# Exploring replacements in a minibinder against a Steinernema ShKT domain-containing protein

The target is a ShKT domain-containing protein from Steinernema.

Target sequence: MKISALYTVVVVSAIHHFCASERIDPLCDEYQRWEDEYKCGPKEYLIAYAKHYCYLFTEPDLVATFTPIGKKSVFCIRLCLLDRTQKYLSDKKAPFNATDCAELNRVEHVDFHPECYQECGFCKLQPTDVGAALFKRLSTAFCKKSN

Starting binder sequence: MTEKEKKIELVKTGNLTEEELIEIIMEASGESKDDVAEQLKAVAKNGKPTKQDLKKEAIITILIKDMP

Predicted structure:
Amino acid sequence: MKISALYTVVVVSAIHHFCASERIDPLCDEYQRWEDEYKCGPKEYLIAYAKHYCYLFTEPDLVATFTPIGKKSVFCIRLCLLDRTQKYLSDKKAPFNATDCAELNRVEHVDFHPECYQECGFCKLQPTDVGAALFKRLSTAFCKKSN
Amino acid sequence: MTEKEKKIELVKTGNLTEEELIEIIMEASGESKDDVAEQLKAVAKNGKPTKQDLKKEAIITILIKDMP
Repeated sequence: MKISALYTVVVVSAIHHFCASERIDPLCDEYQRWEDEYKCGPKEYLIAYAKHYCYLFTEPDLVATFTPIGKKSVFCIRLCLLDRTQKYLSDKKAPFNATDCAELNRVEHVDFHPECYQECGFCKLQPTDVGAALFKRLSTAFCKKSN
Repeated sequence: MTEKEKKIELVKTGNLTEEELIEIIMEASGESKDDVAEQLKAVAKNGKPTKQDLKKEAIITILIKDMP
């Protein structure tokens, strides 16, 4: 009797915390579906970088700080990266070995991110559009300093 | 609620002073007060941030603090 009541309280509390902390986004879950197929691992690009930051940019409290132009740019980038990743993977056999996973990470950072940030107008945003800290970090990483 | 979520709620609903909001931005970013002040000029219309500018920048900085 006592053990059953304690178990019930613990189980209900665990379920509540789990449900309250988890969001689901069908676009961002595409990275999880690719990881299930290609199996690069939880610390590699698809999960530790792509899925993580895809979900960050759906965070309501973050998105609410963006201007309308900032929101459009970030949403455009999310779709652009999904499209580039889909095309890249479309002719690749699963699962990936370590070399394949490293190459995915390289082309995503060196080619796809800079291309998508530029195509979606991120590099011409004002700091107010997405906040100074976020703009500085992402523009430094992905906005080319071309001459 | 996680610690990050509690901080966000405090910024949104608390009656924090401008100094308190700047301290939150400094803690989350690891930046000096002078560097934070310079960043805040960039998001202000006339180089002088409002409390709403500070709240927005605090929320952003808290949420991105673990980005690599």

Every structure and outcome here is a computed prediction, with no experimental check behind it.

## Candidate 1: V43S+K56R+L63N+M67R

Q: The starting binder is the first reference, the design to beat. Its Val43 touches target Pro127, Thr128 and Ala132; its Lys56, target Thr65; its Leu63, target Glu59, Asp61 and Leu62; and its Met67, target Tyr53, Leu56, Leu134 and Arg137. What do these polar replacements do?

A: The candidate is predicted to bind far worse and cannot be placed reliably on the target. Losing three hydrophobic side chains is a plausible cause.

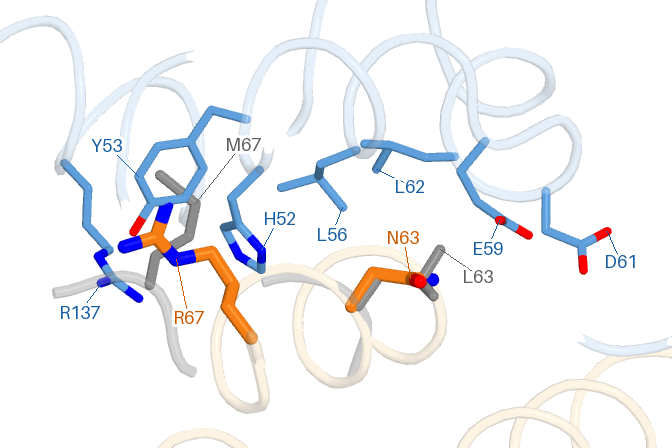
M67R and L63N overlaid on the reference pose near target Tyr53, Leu56 and Leu62, with old side chains gray, new ones orange and target residues blue. Here and below, any dashes link polar atoms that lie close in one sampled model; the text goes by what most predictions agree on, which may be fewer bonds.

## Candidate 2: A42W+I60Y+L63S+D66L

Q: Binder Ala42 meets target Pro127, binder Ile60 and Leu63 share target Leu62, and binder Asp66 grazes target Tyr53. What if all four change?

A: Predicted binding is far worse, with no dependable placement. Larger rings may crowd the interface while serine gives up leucine's packing.

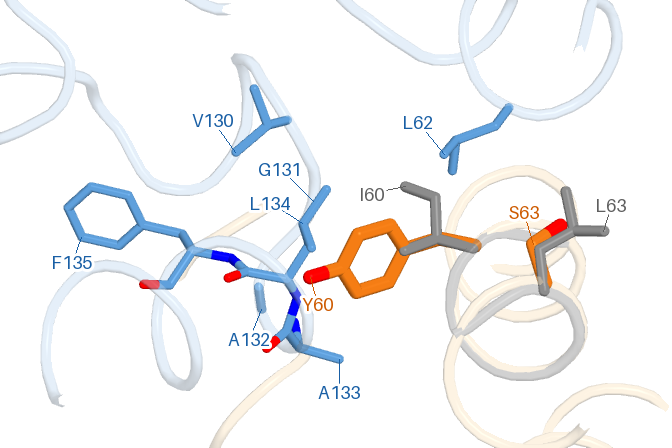
I60Y and L63S overlaid on the reference pose near target Leu62 and Leu134.

## Candidate 3: Q39L

Q: Binder Gln39, in helix 3, rests on target Ala132. How does leucine compare?

A: It is predicted to bind about equally well, so the reference stays. Leu39 also reaches target Ala133, without evident benefit in this design.

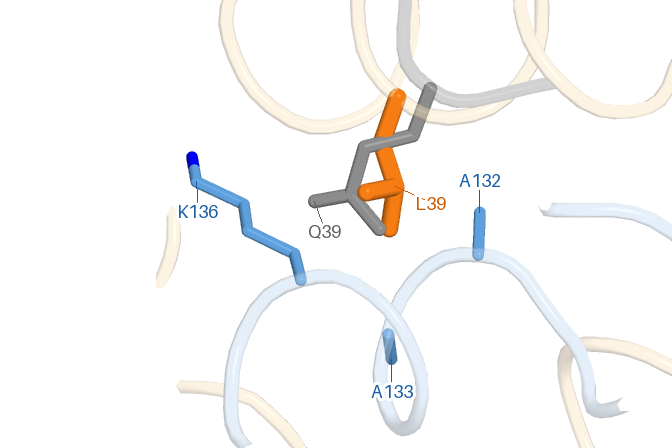
Q39L beside target Ala132, Ala133 and Lys136.

## Candidate 4: I64V

Q: Binder Ile64, in helix 4, lies against target Ala133 and Leu134, and its backbone hydrogen-bonds to target Arg137. What does removing one carbon do?

A: The candidate is predicted to bind worse. Val64 retains target Leu134 and the backbone bond but loses target Ala133, suggesting that reach matters here.

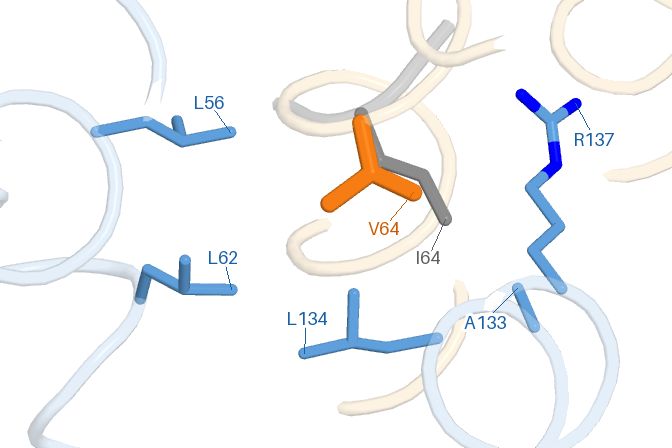
I64V beside target Ala133, Leu134 and Arg137.

## Candidate 5: Q39N+A42P+M67L+P68Y

Q: Binder Gln39 and Ala42 touch target Ala132 and Pro127, respectively. The binder's tail, Met67 and Pro68, covers target Tyr49, Tyr53, Leu56 and Leu134 and hydrogen-bonds to target Arg137. What if both regions change?

A: Binding is predicted to be far worse. Asn39 only grazes the target, and the tail loses target Tyr49, Leu134 and its backbone bonds to Arg137. Pro42 keeps its contact but may distort helix 3.

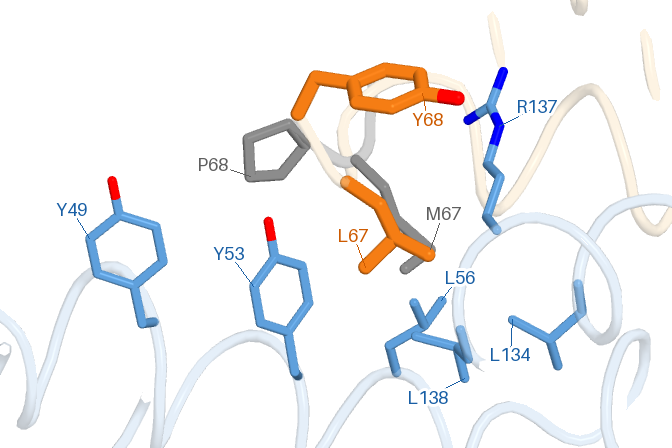
M67L and P68Y beside target Tyr49, Tyr53, Leu56 and Arg137.

## Candidate 6: A42L+K56N+T61I+L63F

Q: Binder Ala42 touches target Pro127, binder Lys56 meets target Thr65, and binder Thr61 skims target Ala133. Binder Leu63 sits on target Glu59, Asp61 and Leu62. How does this combination fare?

A: It is predicted to bind better and becomes the reference. Ile61 settles against target Ala133, Phe63 adds target Leu56, and Leu42 and Asn56 keep their predecessors' partners. Fuller hydrophobic packing probably outweighs losses elsewhere, such as binder Met67 leaving target Leu134, though no replacement is isolated.

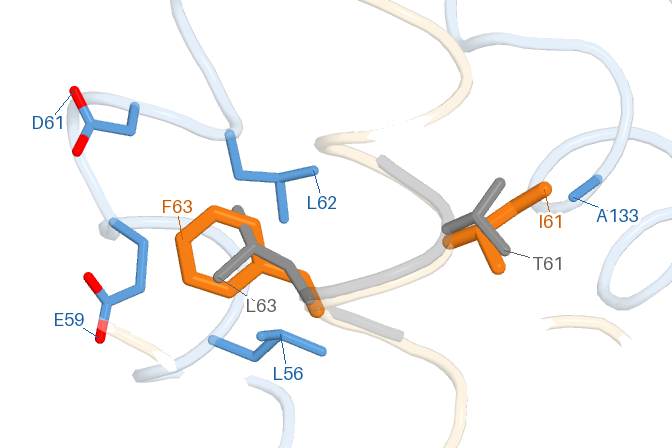
L63F and T61I beside target Leu56, Leu62 and Ala133.

## Candidate 7: Q39L

Q: In the new reference, binder Gln39 only brushes target Ala132 and Lys136. What does leucine do here?

A: This candidate is predicted to bind better and takes over as reference. Leu39 contacts target Ala132 and Ala133, whose methyl groups suit a nonpolar partner. It may gain more than in candidate 3 because the glutamine it replaces is less engaged.

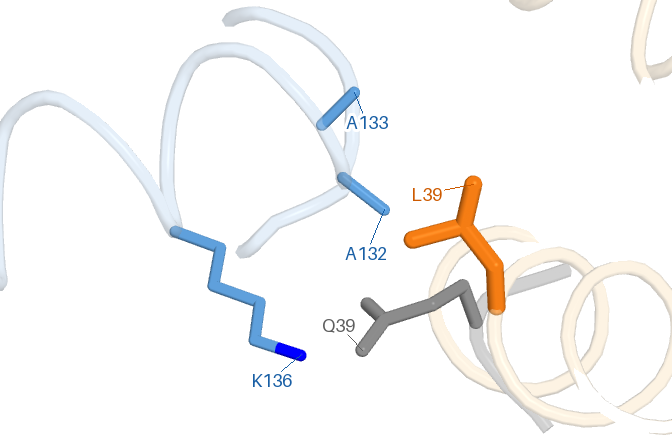
Q39L beside target Ala132, Ala133 and Lys136.

## Candidate 8: K4R+K33R+D53A

Q: Binder Lys4, Lys33 and Asp53, in helices 1, 3 and 4, have no lasting target contact. What follows from replacing them?

A: Predicted binding is better, making this the reference. Arg4 grazes target Glu59, the other two stay clear, and binder Glu57 gains contact with target Gly131. These small shifts do not clearly explain the improvement.

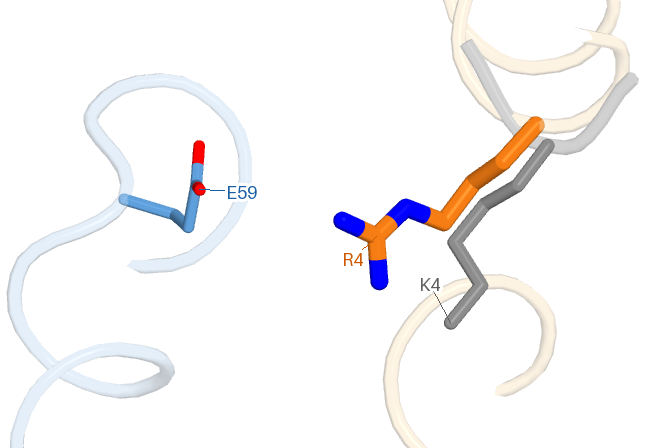
K4R beside target Glu59.

## Candidate 9: E57L

Q: Binder Glu57, in helix 4, lies against target Gly131 and Ala132 and hydrogen-bonds to the backbone of target Ala132 and Ala133. How does leucine fare?

A: It is predicted to bind far worse, with no reliable placement. Leucine's side chain cannot accept hydrogen bonds, so the replacement probably removes an anchor.

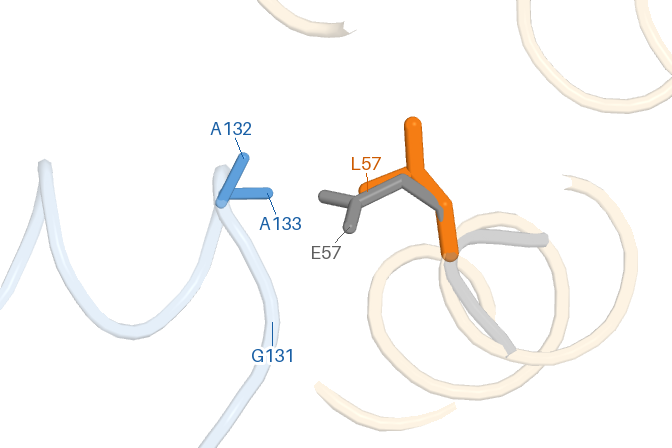
E57L overlaid on the reference pose near target Gly131, Ala132 and Ala133.

## Candidate 10: E57F

Q: What if phenylalanine replaces binder Glu57 against the backbone of target Ala132 and Ala133?

A: Again the prediction is far worse binding, and the arrangement is uncertain. Extra nonpolar surface apparently cannot substitute for the carboxylate's hydrogen bonds.

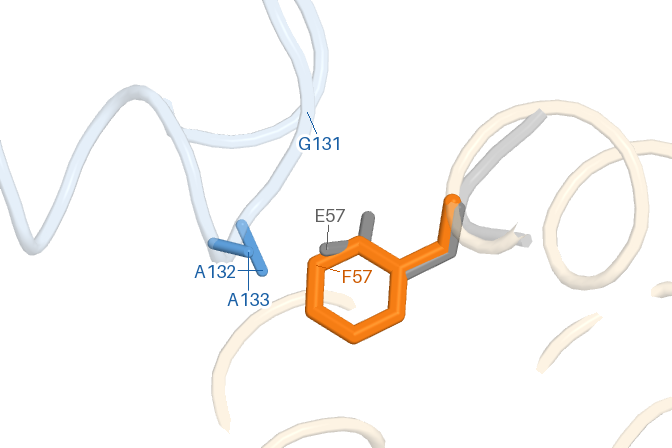
E57F overlaid on the reference pose near target Gly131, Ala132 and Ala133.

## Candidate 11: K12Q+I60G+I64M+P68I

Q: Binder Lys12 forms a salt bridge with target Asp61. Binder Ile60 touches target Leu62 and Thr65; binder Ile64, target Ala133, Leu134 and Arg137; and binder Pro68, target Tyr49. What is the net effect of replacing them?

A: The candidate is predicted to bind about as well, and the reference stays. Gly60 loses most packing, but Gln12 hydrogen-bonds to target Asp61, Met64 keeps its neighbors, and the Ile68 backbone bonds to target Tyr53 and Arg137. Gains around the tail may offset the losses.

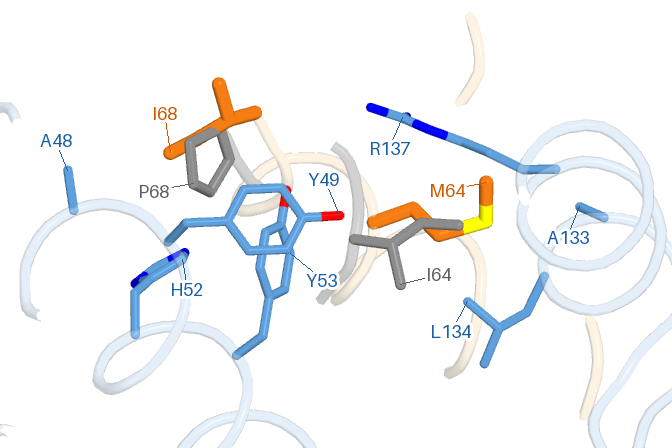
P68I and I64M beside target Tyr53, Leu134 and Arg137.

## Candidate 12: L39M+I60Y+D66S+P68Y

Q: Binder Leu39 contacts target Ala132 and Ala133; binder Ile60, target Leu62 and Thr65; and binder Pro68, target Tyr49. Binder Asp66 has no regular partner. How do these replacements fare?

A: Together they are predicted to bind far worse, without a trustworthy pose. As in candidate 2, Tyr60 may be too bulky, though neither candidate tests it alone.

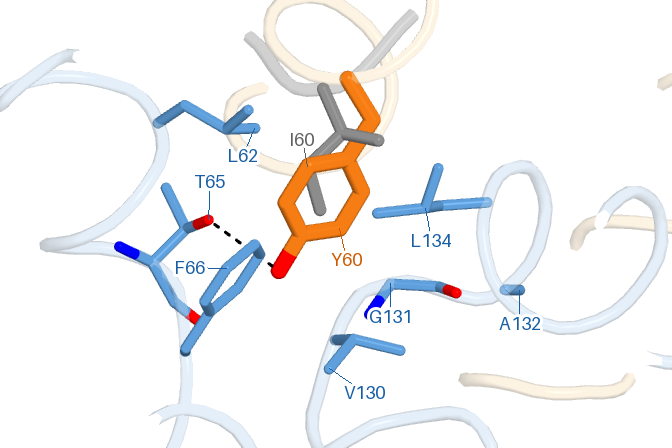
I60Y beside target Leu62, Thr65 and Phe66.

## Candidate 13: I8M+E57N+M67L

Q: Binder Ile8 touches target Asp61, binder Glu57 bonds to the target backbone, and binder Met67 covers target Tyr53 and Leu56. What happens when all three change?

A: The candidate is predicted to bind far worse, and its placement is unresolved. Shorter, uncharged asparagine may fail to reproduce glutamate's bonds, although the other replacements could contribute.

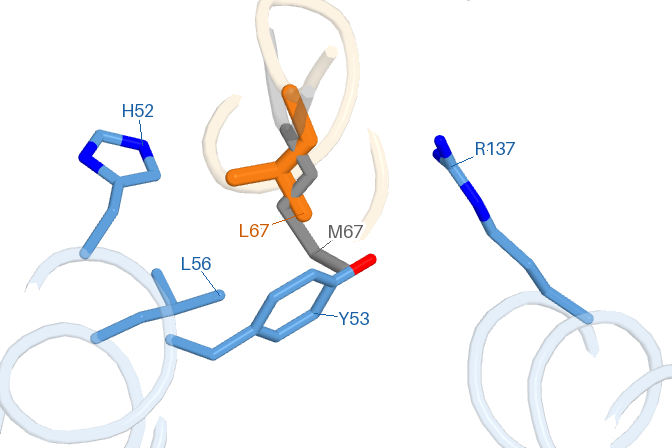
M67L beside target Tyr53, Leu56 and Arg137.

## Candidate 14: K12I+L39V+N56A+F63Y

Q: Binder Lys12 pairs with target Asp61. Binder Leu39 touches target Ala132 and Ala133; binder Asn56, target Thr65; and binder Phe63, target Leu56, Glu59, Asp61 and Leu62. What does this set do?

A: Far worse binding is predicted. Ala56 and Tyr63 keep the same partners, but Ile12 loses the salt bridge and Val39 misses target Ala133. Either loss could matter.

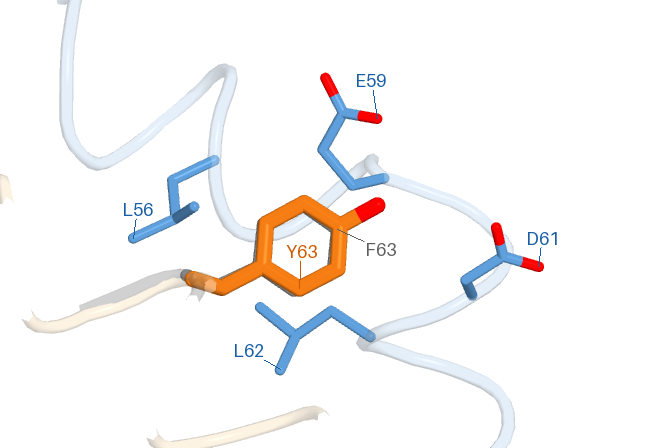
F63Y beside target Leu56, Glu59, Asp61 and Leu62.

## Candidate 15: A37L

Q: Binder Ala37, in helix 3, makes no consistent target contact. What does a larger side chain do?

A: Predicted binding is about the same, and the reference stands. Leu37 also stays off the target, which probably explains the result.

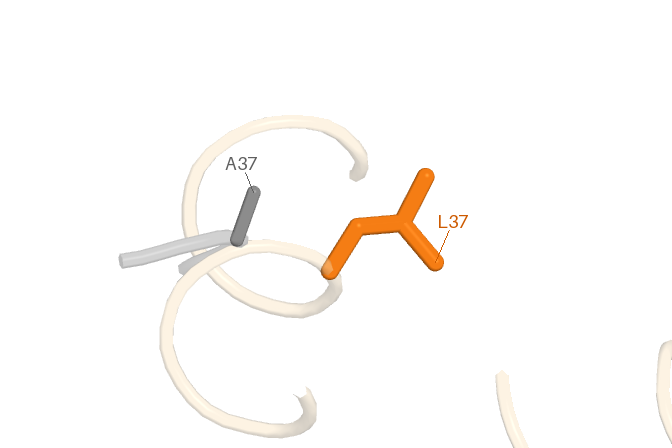
A37L, with no target residue near enough to draw.

## Candidate 16: I25K+D35E+A37L+F63E

Q: Binder Ile25, Asp35 and Ala37 lie outside the interface, while binder Phe63 covers target Leu56, Glu59, Asp61 and Leu62. What comes of replacing them?

A: The candidate is predicted to bind far worse and finds no convincing pose. Glu63 would put negative charge beside two acidic target residues while sacrificing ring packing. Lys25 might also disturb the binder's fold.

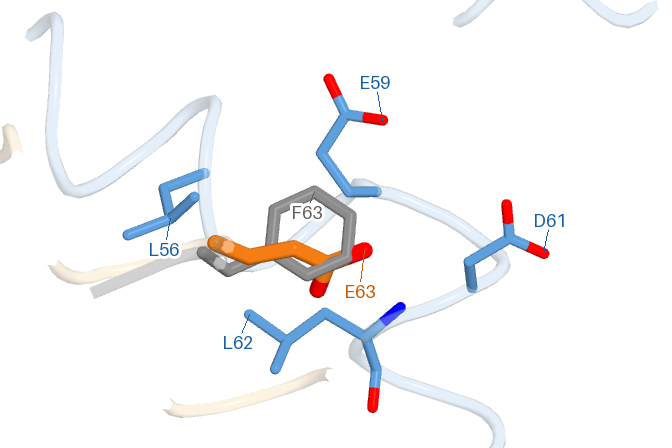
F63E overlaid on the reference pose near target Leu56, Glu59, Asp61 and Leu62.

## Candidate 17: I22K+L39Q+F63Y+M67F

Q: Binder Ile22 is off the interface, and binder Leu39 meets target Ala132 and Ala133. Binder Phe63 and Met67 share target Leu56 and touch target Glu59 and Tyr53, respectively. How does this combination compare?

A: It is predicted to bind about equally well and is not carried forward. Gln39 touches both alanines, Tyr63 hydrogen-bonds to target Glu59, and Phe67 adds target His52 and a backbone bond to target Arg137. These gains may balance giving up Leu39.

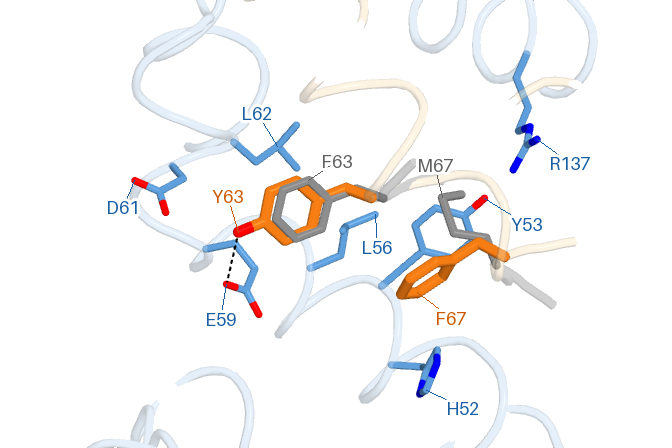
F63Y and M67F beside target His52, Tyr53, Glu59 and Arg137.

## Candidate 18: A28V

Q: Binder Ala28, in helix 2, has no persistent target partner. What does valine change?

A: The candidate is predicted to bind much like the reference, which stays. Val28 remains off the interface, and binder Glu57 loses its contact with target Gly131 at no apparent cost.

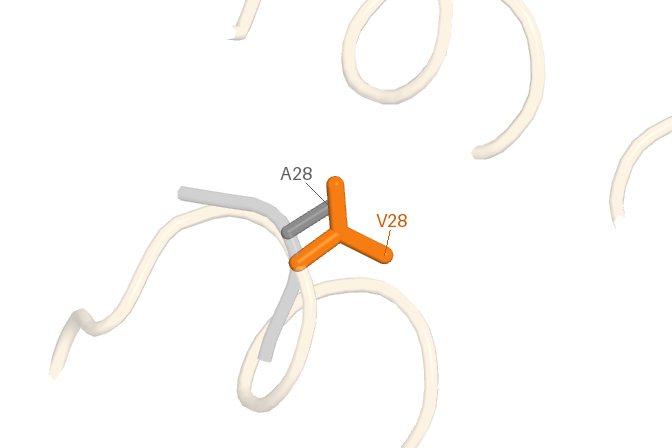
A28V, with no target residue close enough to show.

## Candidate 19: V43F+I60A+M67A+P68E

Q: Binder Val43 touches target Pro127, Thr128 and Ala132, and binder Ile60 touches target Leu62 and Thr65. Binder Met67 and Pro68 cover target Tyr49, Tyr53 and Leu56. What do these replacements yield?

A: Binding is predicted to be far worse, despite a salt bridge from Glu68 to target Arg137. Phe43 trades target Pro127 for Gly131, Ala60 scarcely reaches the target, Ala67 loses target Leu56, and binder Ile64 loses its backbone bond. The combined losses probably outweigh the new charge pair.

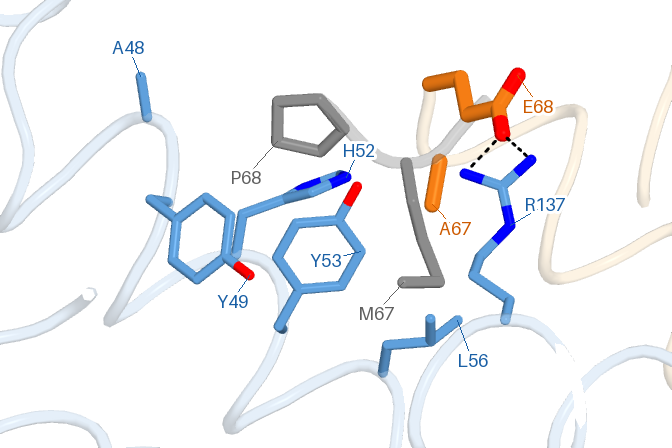
M67A and P68E beside target His52, Tyr53, Leu56 and Arg137.

## What this target wants from a binder

The best design is candidate 8, carrying K4R+K33R+Q39L+A42L+D53A+K56N+T61I+L63F. It is predicted to bind far better than the starting binder, and its interface is modelled with confidence.

Final binder sequence: MTEREKKIELVKTGNLTEEELIEIIMEASGESRDDVAELLKLVAKNGKPTKQALKNEAIIIIFIKDMP

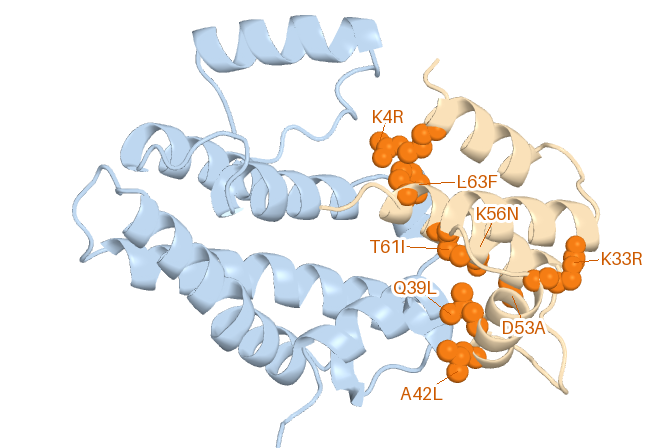
The final complex, with the target pale blue, the binder pale orange and side chains that differ from the start as orange spheres.

The predictions favor an interface built around binder helix 4. Glu57 has the clearest support, hydrogen-bonding to the backbone of target Ala132 and Ala133. Around it, hydrophobic binder residues Leu39, Leu42, Val43, Ile61 and Ile64 cover the target stretch from Pro127 to Leu134. Position 64 appears to need more reach than valine offers, while the benefit of Leu39 depends on the surrounding design.

On the neighboring patch, the predictions favor a large hydrophobic residue such as phenylalanine at binder position 63, against target Leu56 and Leu62. The best design also keeps binder Lys12 paired with target Asp61, and a nonpolar tail over target Tyr49 and Tyr53. These preferences come from combined replacements and are less certain.

The predictions argue against replacing binder Glu57 or shortening Ile64. More tentatively, they disfavor small polar or acidic residues at binder position 63, tyrosine at 60, and a residue at 12 that cannot make a polar bond with target Asp61.